# Reading an antibody interface with acetolactate synthase

The starting design is an antibody Fv set against acetolactate synthase from Chryseobacterium. Its light chain lies mainly along a target helix, while its heavy chain covers the neighbouring strands and loops.

Target: MKTEHKEYTITAYTEDYFGLISRINAIFSRRRISIQTFHVGPSETETVKKFIIVIRETEESVQKITRQMEKQVDVLEVHYHKNPHFTAMEYAS

Starting design: VH: QVQLKESGPGLVAPSQSLSITCTVSGFPLAKNTVNWVRQPPGKGLEWLGMIRIVGITAYNSALKSRLSISKDNSKSQVFLKMNSLHTDDTARYYCARSRLNTLAYWGQGTTLTVSS VL: DIQMTQSPASLSASVGETVTITCRASGNVGEFVAWYQQKQGKSPQLLVYYTDSLEDGVPSRFSGSGSGTQYSLKINSLQPEDFGSYYCQHKSEDRFTFGGGTKLEIK

Structure prediction before any mutation:
Amino acid sequence: MKTEHKEYTITAYTEDYFGLISRINAIFSRRRISIQTFHVGPSETETVKKFIIVIRETEESVQKITRQMEKQVDVLEVHYHKNPHFTAMEYAS
Amino acid sequence: QVQLKESGPGLVAPSQSLSITCTVSGFPLAKNTVNWVRQPPGKGLEWLGMIRIVGITAYNSALKSRLSISKDNSKSQVFLKMNSLHTDDTARYYCARSRLNTLAYWGQGTTLTVSS
Amino acid sequence: DIQMTQSPASLSASVGETVTITCRASGNVGEFVAWYQQKQGKSPQLLVYYTDSLEDGVPSRFSGSGSGTQYSLKINSLQPEDFGSYYCQHKSEDRFTFGGGTKLEIK
Repeated sequence: MKTEHKEYTITAYTEDYFGLISRINAIFSRRRISIQTFHVGPSETETVKKFIIVIRETEESVQKITRQMEKQVDVLEVHYHKNPHFTAMEYAS
Repeated sequence: QVQLKESGPGLVAPSQSLSITCTVSGFPLAKNTVNWVRQPPGKGLEWLGMIRIVGITAYNSALKSRLSISKDNSKSQVFLKMNSLHTDDTARYYCARSRLNTLAYWGQGTTLTVSS
Repeated sequence: DIQMTQSPASLSASVGETVTITCRASGNVGEFVAWYQQKQGKSPQLLVYYTDSLEDGVPSRFSGSGSGTQYSLKINSLQPEDFGSYYCQHKSEDRFTFGGGTKLEIK
């Protein structure tokens, strides 16, 4: 099993719904994930909001998180990419 | 009643360019990602690319230099352009709407034949 | 890029039999594997998502399973309408990838 953490940027596009921030944050806090950056603001498309969240995790963890985010009511789209300039951290057992 | 419908030229000569239009209804194009997939006769499915809700595109790496996807939200239309056609590009071309990391809603597809 | 190797490429079975189609990923896909059915002359239709979740309207004789790099679609009590082609699929980052397909022929 791979234990190497890399840095990922998660981008989510959403409806403009005020309670969504709490629900998204809960996904991370329940997994005890430290959020490096959390931004929410306007997107390129009117009436659509954009979340930008940076975390340091395994890709498997990021995939599970993004799938859970996609299931939230008012989340329209989620994608992620690996940040190319992050020095990997390894976590032992 | 989510619907997607492809329309294209049917027959195109090699080295020419393809333009196929996907017209959608039953959902707002501005809030949904649309994909293009093709299937050569008797062969499997090949993902070509997608256009996200904010207009950002991604493409199959093997075909990236020849593909362009764009859309017009006000007309509910997504466009696929492919340059430098080969006979190997003969296929049925589909558009499909993404859901939950899958392609849950598909058009009927339109056949492109590339022949002299 | 992750490749999805699907087997068998073709399969013949009788009505009432149980068949299993497998898909092997070249790397970790996080259990985000989907399965599609394509009847001849028709568009693909989603059967299973998230490895083992059935799409609405799909008969319970279909089931998916797997973890890591190995995934399966099982069809219990095969029916005449199950004839066609089956594809596995995953998505990582900005790319969808399909398996090569399995043609299921009913004897």

Numbering runs sequentially along each chain. Antibody residues are marked heavy or light; unmarked residues are the target's. Heavy K31 and heavy R52 form salt bridges with E15 and E77 respectively, and light Y50 rests against R67 and K71. Nothing here is measured in a lab: both the structures and the effects of mutations are computed predictions.

## 1. Heavy V54T and heavy I56V

Heavy V54 rests on Y13, which heavy I56 only grazes. What if they become threonine and valine? The mutant ranks lower than the start. It has no reliable pose, so a penalty for polarity beside Y13 is only a guess.

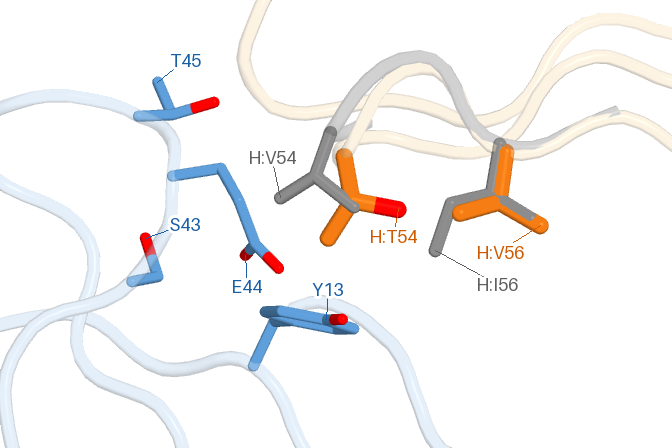
Heavy V54T and I56V overlaid on the earlier pose, with old side chains gray, new ones orange, and target Y13 and E44 blue. Throughout, dashed lines are the polar contacts of just the one model drawn; the discussion ignores those that don't recur across predictions.

## 2. Light F32N and light E93I

Light F32 lies against Q63 and R67, while light E93 touches Y80 and hydrogen-bonds to the K82 backbone. How do asparagine and isoleucine compare? They bring a predicted loss, with no dependable placement. Losing either the ring or the hydrogen bond could be responsible.

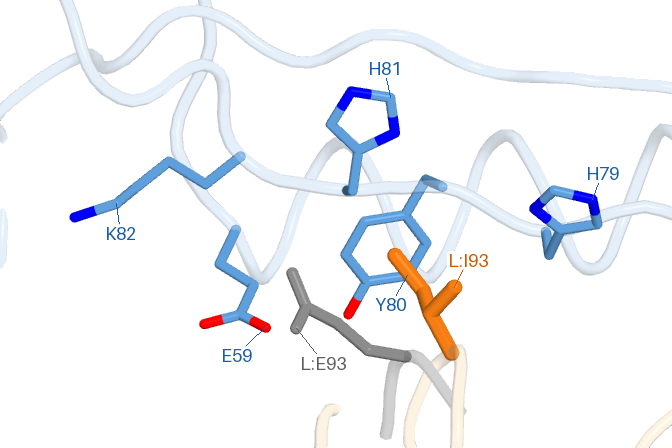
Light E93I overlaid on the earlier pose, near Y80 and K82.

## 3. Light V29I and light S92R

Both residues skim Q63, and light S92 also brushes Y80. What do larger side chains do here? Computed binding goes up, and this mutant becomes the current lead.

Light R92 lies against E59 and forms a salt bridge, while light I29 still only skims Q63. Elsewhere, light E31 pairs with R67, and heavy I53 loses its backbone hydrogen bond to E77. The new charge pairs plausibly help, though neither mutation is tested alone.

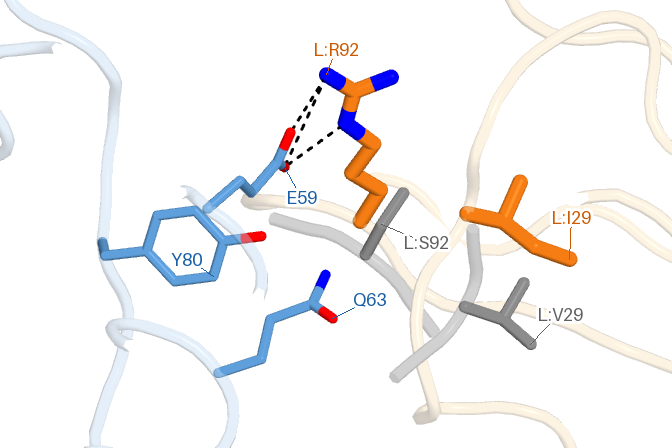
Light S92R and V29I with E59, Q63 and Y80.

## 4. Heavy V54A and light R92G

What follows from trimming both heavy V54, on Y13, and light R92, paired with E59? The predicted effect is negative, and the pose is uncertain. Alanine offers less nonpolar surface and glycine cannot form the salt bridge, so both may contribute.

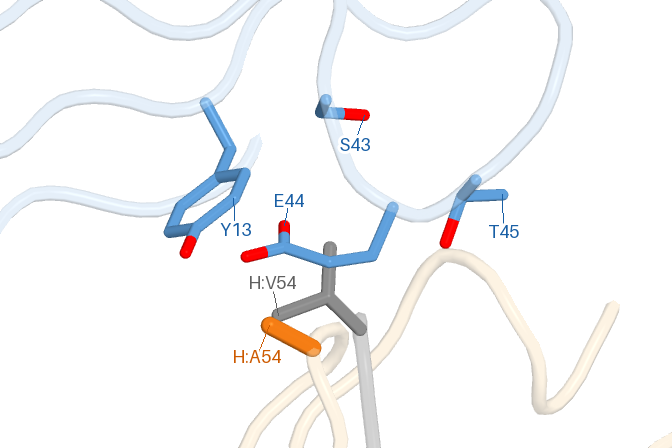
Heavy V54A with Y13 and E44.

## 5. Heavy N101Q and light E31D

Heavy N101 hydrogen-bonds to E70; light E31 has a backbone hydrogen bond to Q63 and a salt bridge with R67. What if the first grows by a carbon and the second shrinks by one? The result is a large predicted gain, and both mutations join the current lead.

Heavy Q101 keeps the E70 bond, nestles against that residue and also bonds to the V78 backbone. Light D31 keeps its Q63 bond but loses the salt bridge. Nearby, heavy L100 settles against E70 and light F32 against T66. Glutamine's longer reach is a likely explanation, but the credit belongs to the pair.

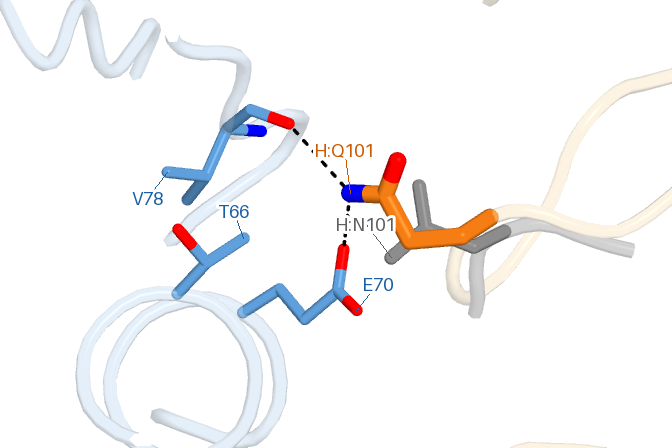
Heavy N101Q with T66, E70 and V78.

## 6. Light Y49L

Light Y49, in the framework, has no consistent target contact. Does leucine change anything? The ranking holds about level, and the current lead stays. Leucine finds no lasting contact either, which probably explains the tie.

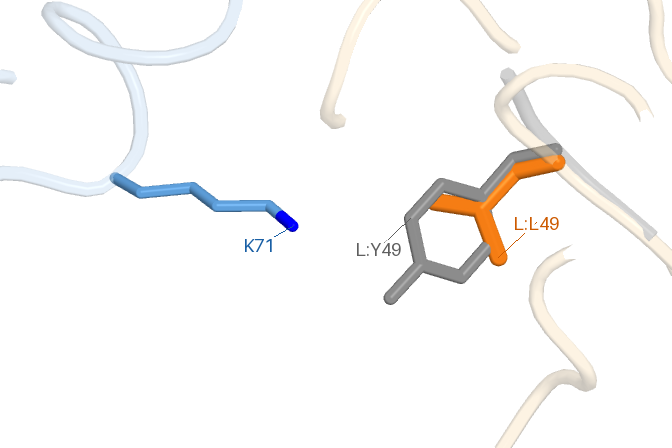
Light Y49L with K71.

## 7. Heavy V54N

Heavy V54 now touches both Y13 and E44. How does a polar side chain of similar size fare? Computed binding falls sharply, leaving no trustworthy pose. Together with the threonine and alanine mutants, this suggests that the site favors valine's nonpolar bulk.

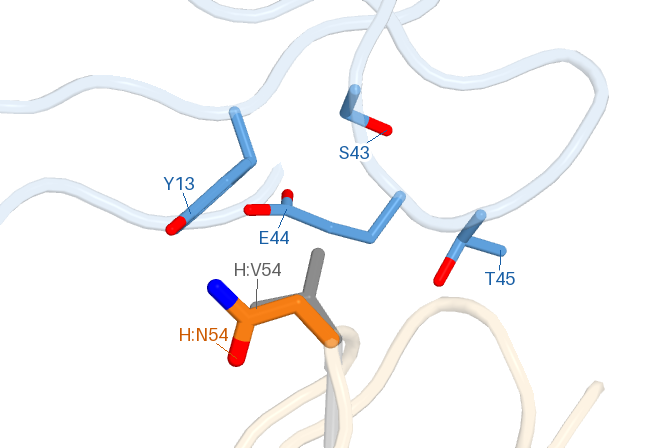
Heavy V54N overlaid on the earlier pose, near Y13 and E44.

## 8. Light D31I

Light D31 holds Q63 through a backbone hydrogen bond. What happens when a hydrocarbon replaces its acid? This mutant ranks higher and becomes the current lead.

Light I31 keeps that bond and lies along Q63, K64 and R67, while light E93 gains hydrogen bonds with Y80 and K82. Lysine and arginine carry their charges on long carbon stems, which probably give isoleucine a surface to cover.

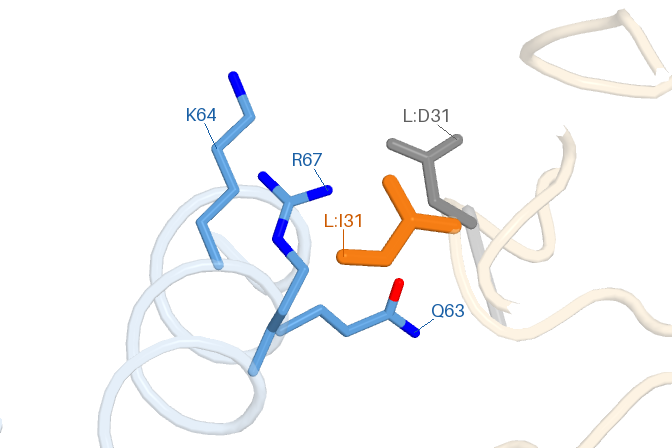
Light D31I with Q63, K64 and R67.

## 9. Heavy L100K

Heavy L100 leans on the acidic E70. What does a positive charge do there? Computed binding is about unchanged, so leucine stays. The lysine hardly reaches E70, and light Y50 loses contact with K71. The contacts do not explain why this costs so little.

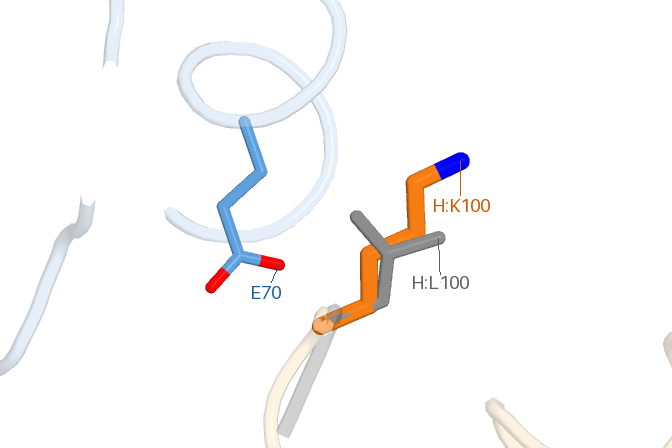
Heavy L100K with E70.

## 10. Heavy Q101E

Heavy Q101 hydrogen-bonds to E70 and the V78 backbone. How does an acid of the same shape behave? It is expected to hurt. Heavy E101 still touches E70 but makes neither bond, and light-chain contacts with E59, K64 and Y80 thin out. The likely reasons are repulsion from E70 and the loss of glutamine's hydrogen-bond donor.

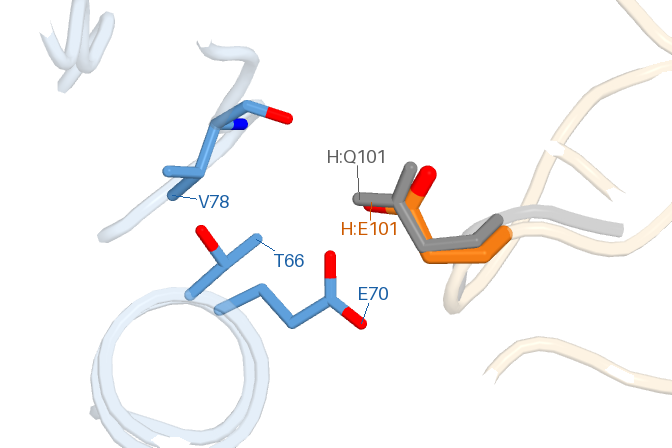
Heavy Q101E with T66, E70 and V78.

## 11. Light F32D

Light F32 spans Q63, T66 and R67. With that arginine so close, what does aspartate bring? A large predicted loss follows.

Light D32 does form a salt bridge with R67, and heavy R52 gains a hydrogen bond to H79. However, light I29 and light I31 lose their backbone bonds to Q63, and heavy Q101 loses its bond to V78. The ring apparently seats the surrounding loops in a way that a charge pair cannot.

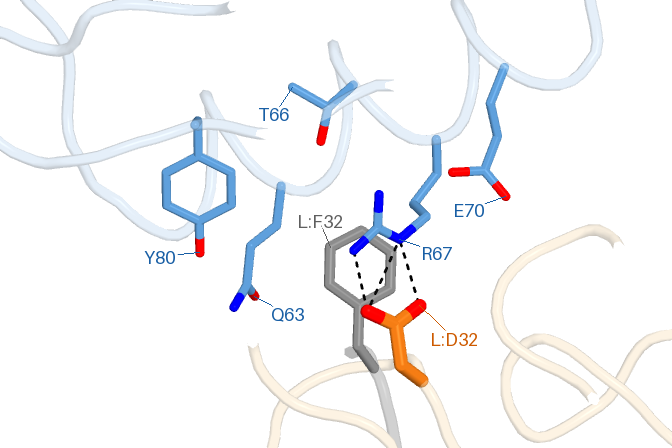
Light F32D with Q63, T66 and R67.

## 12. Light G30N and light I31F

Light G30 grazes Q63, and light I31 covers Q63, K64 and R67. What comes of enlarging both? The mutant ranks far lower and cannot be placed reliably. Crowding or lost glycine flexibility might be responsible, but no contacts are available to decide.

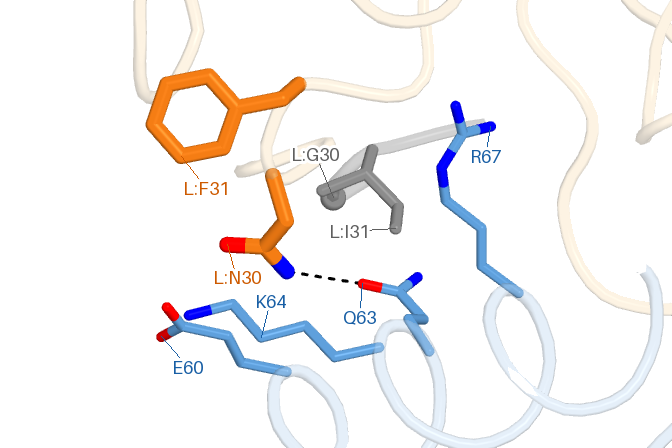
Light I31F and G30N overlaid on the earlier pose, near Q63, K64 and R67.

## 13. Heavy Q101L and light F32I

Heavy Q101 links E70 to V78, while light F32 covers Q63, T66 and R67. How do branched hydrocarbons serve instead? The predicted effect is strongly negative.

Heavy L101 touches E70 and makes a backbone bond to it, but the V78 link is gone. Light I32 reaches only Q63. Heavy L100 also slips off E70, and light Y50 off K71. Both the missing amide and the missing ring may matter.

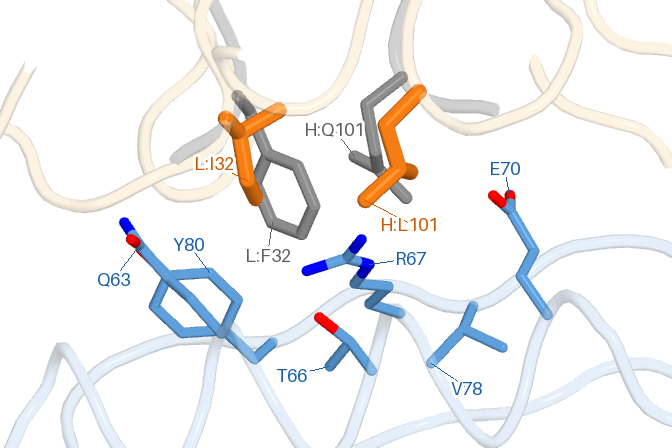
Light F32I and heavy Q101L with Q63, R67, E70 and V78.

## 14. Light G30L

Light G30 has only a glancing contact with Q63. What if it becomes leucine? Computed binding goes down. Leucine touches E59, E60 and Q63, yet light I29 loses its Q63 bond and light F32 leaves R67. Added bulk seems to shift the loop at its neighbours' expense.

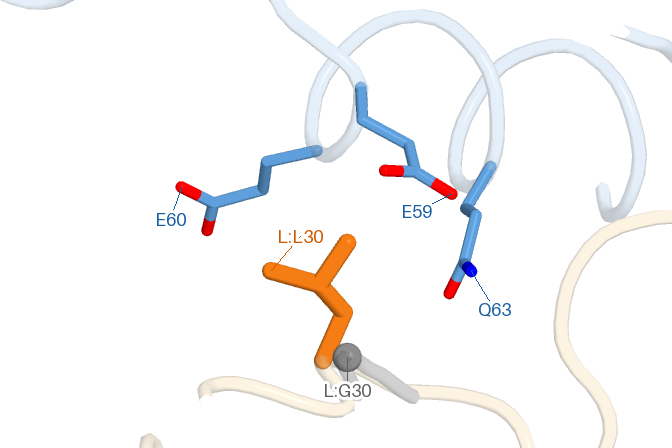
Light G30L with E59, E60 and Q63.

## 15. Light I29E and light F32L

Light I29 has a backbone bond to Q63, and light F32 rests across Q63, T66 and R67. Where do glutamate and leucine leave the design? It ranks far below the current lead.

Light E29 presses against the like-charged E59, light L32 touches only Q63, and light I31 no longer lies along the helix. New contacts from light G30 to Q63 and heavy R52 to E77 do not compensate. Repulsion and ring loss are both plausible causes.

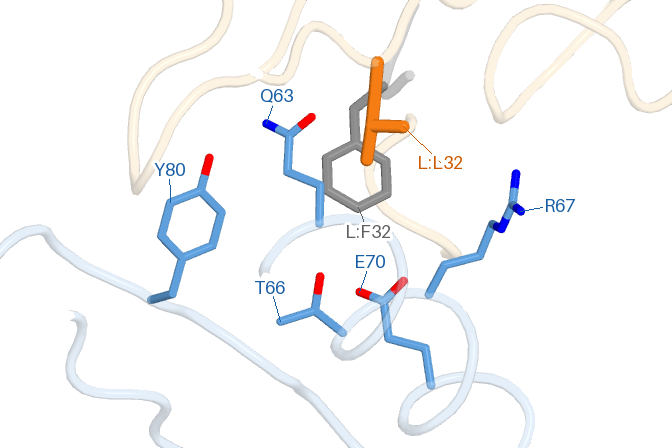
Light F32L with Q63, T66 and R67.

## What the predictions favor

The best design is mutant 8, which ranks far higher than the start and has a confidently predicted interface. It carries heavy N101Q with light V29I, light E31I (by way of aspartate) and light S92R.

Final design: VH: QVQLKESGPGLVAPSQSLSITCTVSGFPLAKNTVNWVRQPPGKGLEWLGMIRIVGITAYNSALKSRLSISKDNSKSQVFLKMNSLHTDDTARYYCARSRLQTLAYWGQGTTLTVSS VL: DIQMTQSPASLSASVGETVTITCRASGNIGIFVAWYQQKQGKSPQLLVYYTDSLEDGVPSRFSGSGSGTQYSLKINSLQPEDFGSYYCQHKREDRFTFGGGTKLEIK

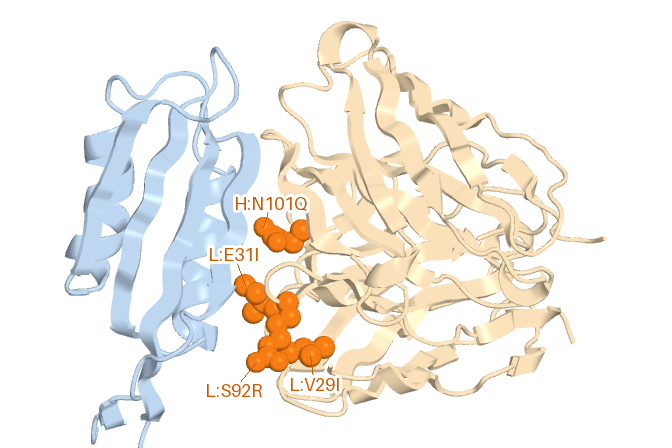
The final complex, with the target pale blue, the binder pale orange and side chains that differ from the start as orange spheres.

Along the target helix, the predictions favor an aromatic ring at light 32, isoleucine at light 31 and glycine at light 30. They also favor glutamine at heavy 101, linking E70 to V78, and valine at heavy 54 against Y13. Arginine at light 92 appears to suit E59, though it is tested only in paired mutations. Heavy K31 and heavy R52 keep their salt bridges but are never varied.

The changes to avoid are acids facing E70 and probably E59, a polar residue at heavy 54, bulk at light 30, and giving up the ring at light 32, even in exchange for a salt bridge.